# Reading a minibinder interface with the toxin RelE

Target, the addiction module toxin RelE from Polaribacter: MDVFCTQDFKVELQSLLKDKKYKSYEKLIIKFFLENNPLSATIINGVNPPIPLLKKRIGGKKALRVYYYLFEIKGKIYLSHVHPKIGSQGKSNISNTHQQELMATLVRSIKSKDVFKIECVNDKIVFT

Starting binder, 64 residues: NRIIEILREILEMIREKIRKLLRELIKISENGGDEEESDKIAKKILKFIKIFFDLKRILDFLEQ

The binder lays two helices across the target. Helix 1 runs from the target's Asn48–Pro52 loop past Phe71 to Ile110. Helix 2 touches the same loop and follows the target's helix from Asn96 to Lys111.

All structures and binding outcomes here are computational estimates, and none has been measured. Each variant mutates the current lead, initially the starting binder.

## 1. E30D/D39E/D60E

How would you characterise the impact of E30D/D39E/D60E on the bound state?

Prediction: It is essentially unaltered.

Each acid changes length but keeps its target partner: position 30 pairs with Lys76, 39 with Lys111, and 60 hydrogen-bonds to Asn96. These contacts seem to tolerate a change in reach. The starting binder remains the lead.

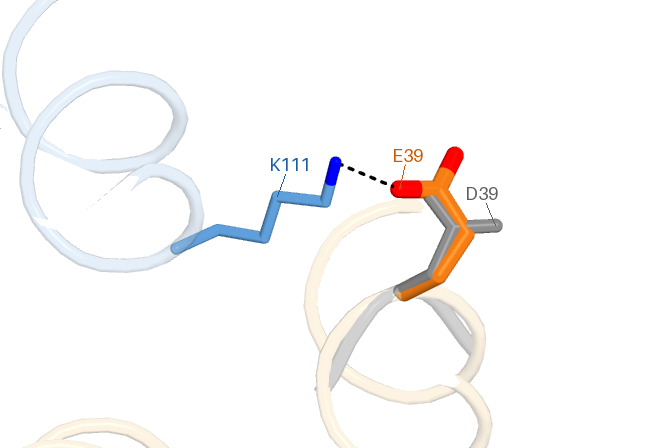
D39E beside target Lys111, with the old side chain gray, the new one orange and the target blue. The close-ups each come from a single predicted structure, whose polar contacts are dashed; a bond that most other predictions lack is treated as absent in the text.

## 2. L22F/R23A/I26A

Does L22F/R23A/I26A bind less or more avidly than the current lead?

Prediction: Less avidly.

On helix 1, Phe22 reaches further across the target, to Met103, Leu106, Val107 and Ile110. However, Ala23 gives up the salt bridge to target Glu72, and Ala26 loses target Phe71 and Lys76 while only grazing Ile110. The lost packing may outweigh the gain.

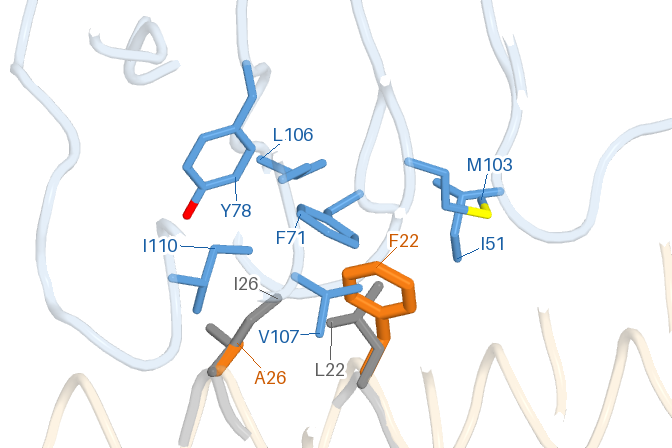
L22F and I26A among target Ile51, Phe71, Val107 and Ile110.

## 3. R19W/I26L/L46K

Is R19W/I26L/L46K a stronger binder than the current lead?

Prediction: No, weaker.

Trp19 trades a hydrogen bond to the target's Pro50 backbone for packing against Ile51, Pro52 and Phe71. Leu26 still meets target Phe71 and Ile110. Lys46 abandons target Ala104, Val107 and Arg108, a patch that probably suits nonpolar leucine better.

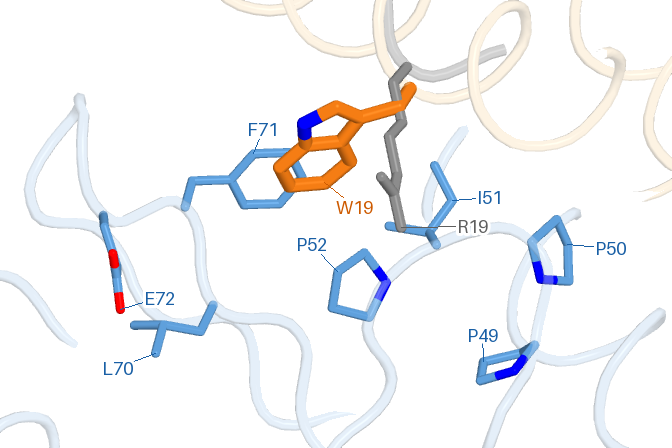
R19W near target Pro50, Ile51, Pro52 and Phe71.

## 4. R15E/F52Y/F53D

Would dropping R15E/F52Y/F53D mean missing a better binder?

Prediction: No, drop it; binding declines sharply.

Glu15 cannot donate the hydrogen bonds that arginine makes to target Asn48 and Pro49. Tyr52 stays against target Pro50, but of phenylalanine's broad footprint Asp53 retains only target Gln100. Binder Arg57 and Asp60 also lose hydrogen bonds. Either new acid could be responsible.

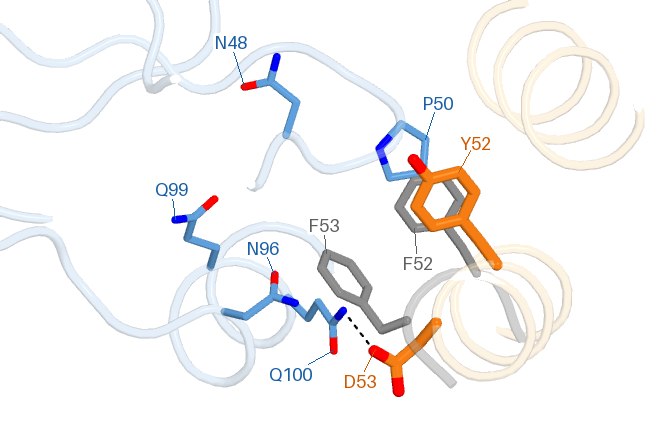
F53D and F52Y with target Pro50, Asn96, Gln99 and Gln100.

## 5. L22I/F52D/F53M

What does L22I/F52D/F53M do to the bound state?

Prediction: It is greatly destabilised.

Ile22 preserves contact with target Ile51 and Phe71. On helix 2, Asp52 hardly reaches target Pro50, and Met53 rests only against target Gln100. Removing two neighbouring aromatic rings, with their wide packing surfaces, is the likelier cause.

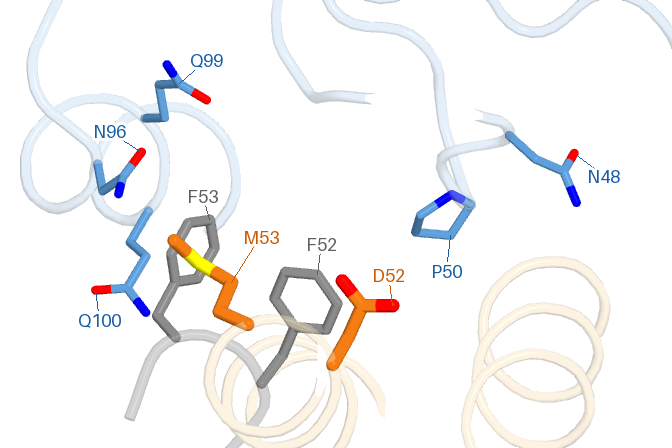
F53M and F52D with target Pro50, Asn96, Gln99 and Gln100.

## 6. S29Q/D39K/F53Q

Would S29Q/D39K/F53Q hold the target less or more avidly than the current lead?

Prediction: Far less avidly.

Gln29 gains a hydrogen bond to the backbone of target Lys111, but Lys39 replaces a salt bridge to that lysine with a like charge. Gln53 contacts only target Gln100. As in variants 4 and 5, binder Arg57 and Asp60 lose hydrogen bonds, suggesting that Phe53 helps seat this end of helix 2.

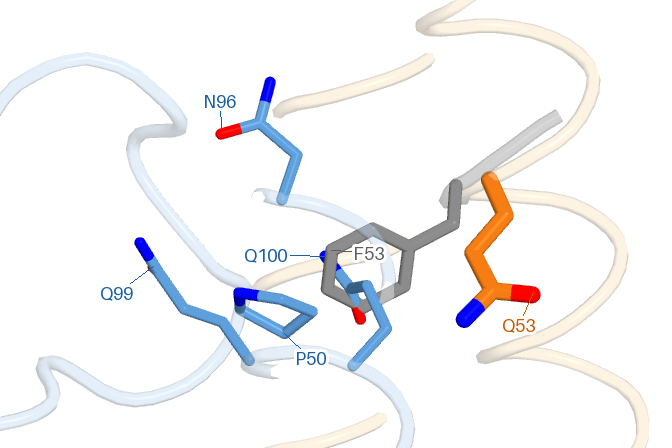
F53Q with target Pro50, Asn96, Gln99 and Gln100.

## 7. I26V/D39Q/D60Y

Does I26V/D39Q/D60Y bind more strongly than the current lead?

Prediction: No, about equally.

Val26 keeps isoleucine's partners, Gln39 hydrogen-bonds to target Lys111 in place of the salt bridge, and Tyr60 lets go of target Asn96. Neither original acid appears essential. The lead is unchanged.

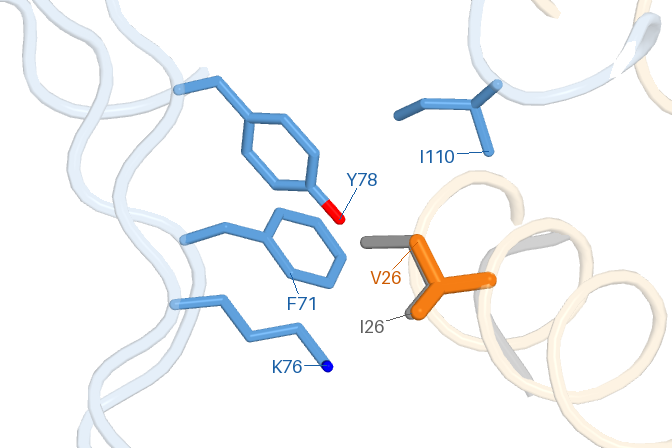
I26V among target Phe71, Lys76, Tyr78 and Ile110.

## 8. R19D/L22E/E30A

If we discard R19D/L22E/E30A, do we lose a better binder?

Prediction: No, binding falls steeply.

No reliable bound arrangement emerges, so the new contacts are unknown. Glu22 would put a charge against the target's nonpolar Ile51 and Phe71, which is probably costly. The side chains bonding to target Pro50 and Lys76 are also gone.

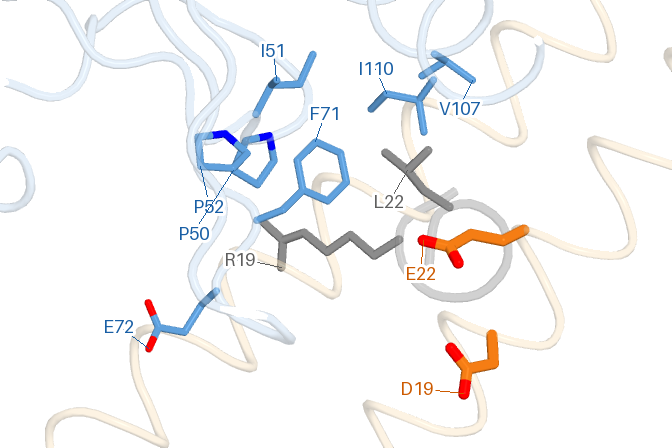
L22E and R19D with target Pro50, Ile51, Phe71 and Glu72.

## 9. R23A/K27E/K50T

How does the bound state respond to R23A/K27E/K50T?

Prediction: It is stabilised.

Where Lys27 has no steady partner, Glu27 forms a salt bridge with target Lys74, which binder Ile26 now touches too. Ala23 loses the bridge to target Glu72 but settles against Phe71, while Thr50 stays marginal beside target Gln100. The new charge pairing plausibly helps, though it is not tested alone. This variant becomes the current lead.

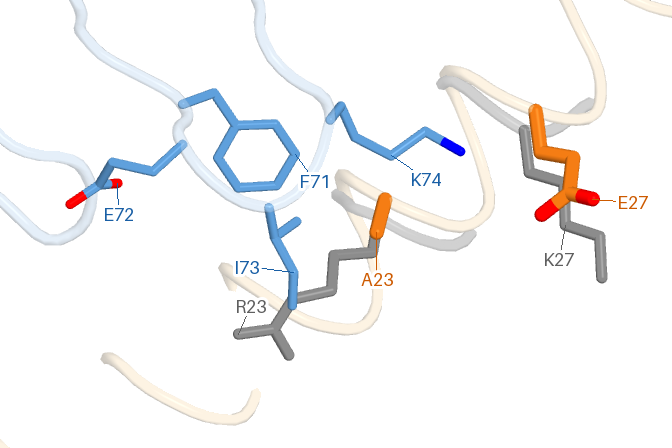
R23A and K27E beside target Phe71, Glu72, Ile73 and Lys74.

## 10. L22A/E35R/K56E

Does L22A/E35R/K56E bind less or more avidly than the current lead?

Prediction: About equally avidly.

Ala22 keeps target Phe71 but loses Ile51, Arg35 forfeits a salt bridge to target Lys111, and Glu56 has no lasting contact. Binder Ile18 and Arg19 pick up target Ile51 and Glu72 respectively, perhaps compensating. These mutations are not carried forward.

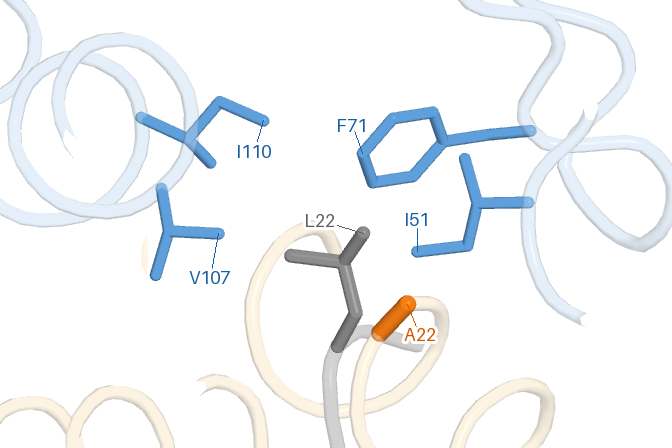
L22A among target Ile51, Phe71, Val107 and Ile110.

## 11. S38A/A42K/F52W

Is S38A/A42K/F52W a stronger binder than the current lead?

Prediction: Yes, stronger.

Ala38 now packs against target Lys111, a contact that position 42 retains as lysine. Trp52 covers target Pro49 and Pro50 as phenylalanine does, and its larger aromatic face may suit the proline rings better. Binder Arg19 also gains target Phe71 and a bridge to Glu72, although binder Phe53 leaves Pro50. No single mutation can be credited, and all three join the current lead.

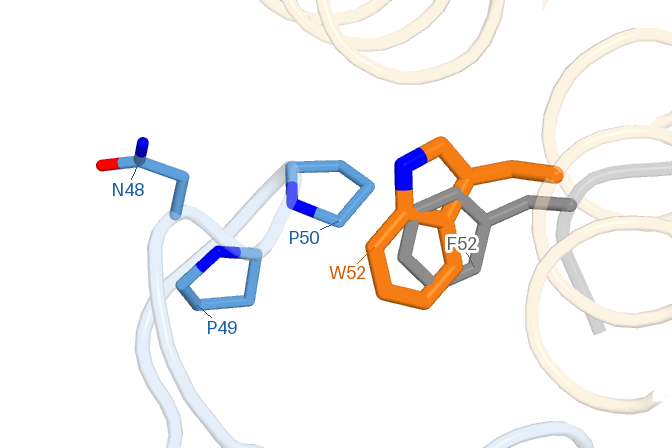
F52W beside target Asn48, Pro49 and Pro50.

## 12. A23G/K42Y/L46V

Would leaving out A23G/K42Y/L46V cost us a better binder?

Prediction: No, binding declines.

Tyr42 spreads onto target Val107 and Arg108, but the shorter Val46 loses both, along with Ala104. Gly23 only brushes target Phe71 and Lys74, and binder Glu35 and Ala38 release Lys111. Lost packing, and glycine's tendency to loosen helices, may explain the decline.

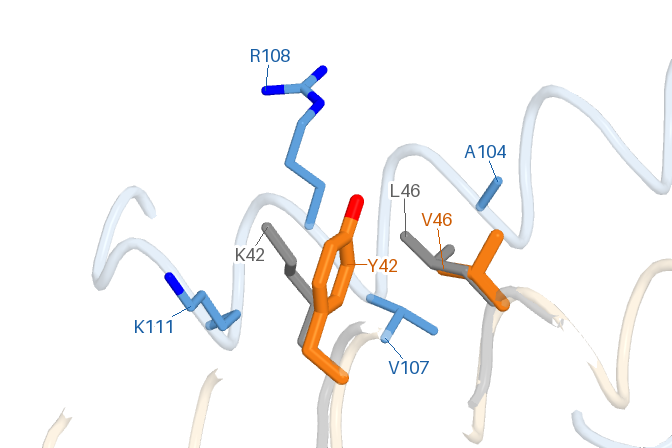
K42Y and L46V with target Ala104, Val107, Arg108 and Lys111.

## 13. R15E/I18D/E27D

What is the impact of R15E/I18D/E27D on the bound state?

Prediction: It is severely destabilised.

Asp27 keeps the bridge to target Lys74, so the trouble probably lies at the loop. Glu15 loses the backbone hydrogen bonds to target Asn48 and Pro49, while the charged Asp18 meets target Ile51 instead of Pro50. Binder Arg19 also loses its bridge to target Glu72.

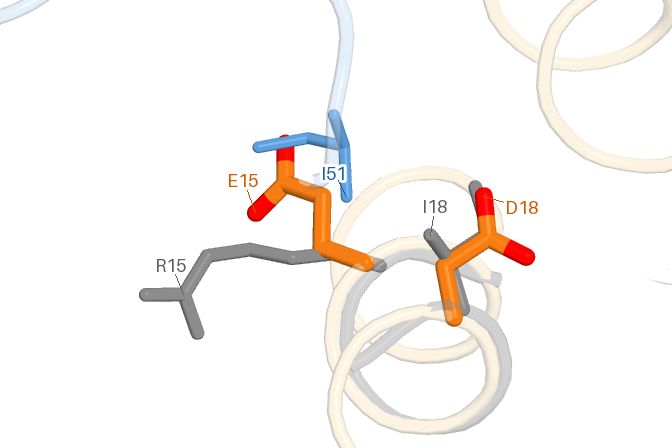
R15E and I18D near target Ile51, with the old binder laid onto the new pose.

## 14. R15F/A23M/L25N

Will R15F/A23M/L25N bind less or more avidly than the current lead?

Prediction: Much less avidly.

The variant cannot be placed on the target with confidence. Judging from the lead, Phe15 cannot supply arginine's hydrogen bonds to the loop, and polar Asn25 may fit poorly against target Ile110. The effect of the bulkier Met23 is unclear.

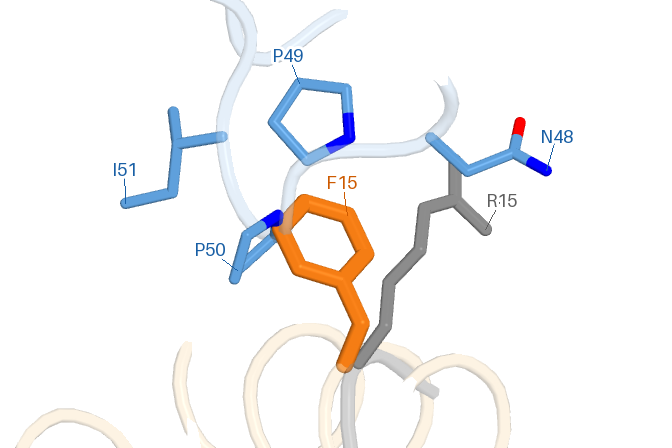
R15F beside target Asn48 to Ile51, with the variant laid onto the earlier design's pose.

## 15. I18L/L22K/R57W

Does I18L/L22K/R57W make a stronger binder than the current lead?

Prediction: No, far weaker.

There is no dependable complex to inspect. Position 22 tolerates alanine in variant 10, yet variants with either charge there fare badly, suggesting that target Ile51 and Phe71 need a nonpolar neighbour. Replacing Ile18, which contacts target Pro50, and Arg57, which hydrogen-bonds to target Gln100, may also contribute.

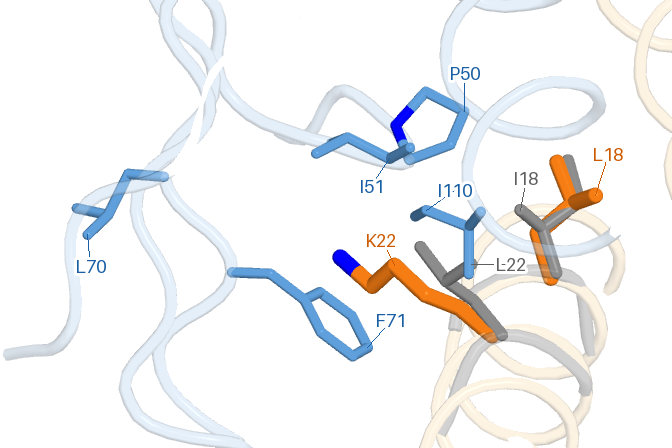
L22K and I18L with target Pro50, Ile51 and Phe71, the variant laid onto the earlier design's pose.

## 16. R15K/R19G/F53V

Would setting aside R15K/R19G/F53V mean overlooking a better binder?

Prediction: No, binding drops greatly.

The bound geometry is uncertain. Lys15 keeps the charge but lacks arginine's branched hydrogen-bonding group, Gly19 has no side chain to offer target Pro50 or Glu72, and Val53 is probably too small to span target Gln99, Gln100 and Met103.

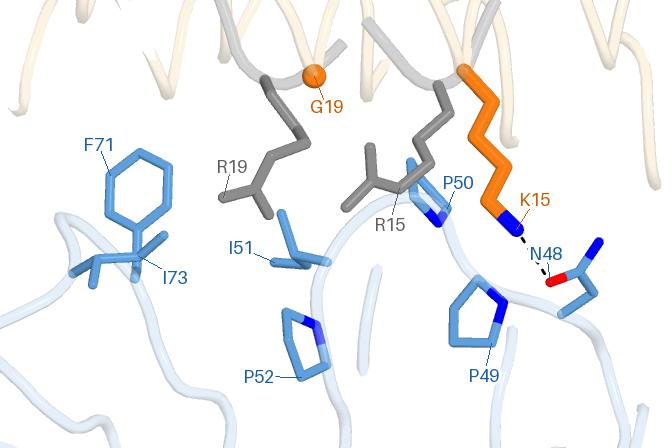
R15K and R19G with target Asn48, Pro49, Pro50, Phe71 and Ile73.

## What this target wants

The best predicted design is variant 11, carrying R23A/K27E/S38A/A42K/K50T/F52W relative to the start: NRIIEILREILEMIREKIRKLLAELIEISENGGDEEEADKIKKKILKFITIWFDLKRILDFLEQ

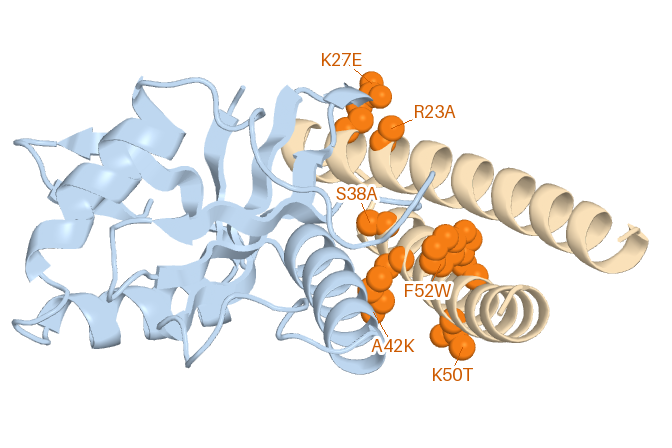
The final complex, with the target pale blue, the binder pale orange and side chains that differ from the start as orange spheres.

At the target's proline loop, the predictions favor arginines at binder positions 15 and 19 to hydrogen-bond with the backbone, nonpolar Ile18, and a large aromatic at 52. Along the target's helix, they favor binder Phe53 near Gln100 and binder Leu46 against Val107.

Around target Phe71 and Ile110, they favor nonpolar side chains at binder positions 22, 25 and 26, with alanine tolerated at 22 and valine at 26. Alanine at 23 together with an acid at 27, facing target Lys74, also fares well. Binder positions 39 and 60 appear more forgiving.

The predictions argue against charge at binder position 22, acids facing the proline loop, and replacing Arg15, Leu46 or Phe53. Because every variant combines mutations, each of these preferences remains an inference.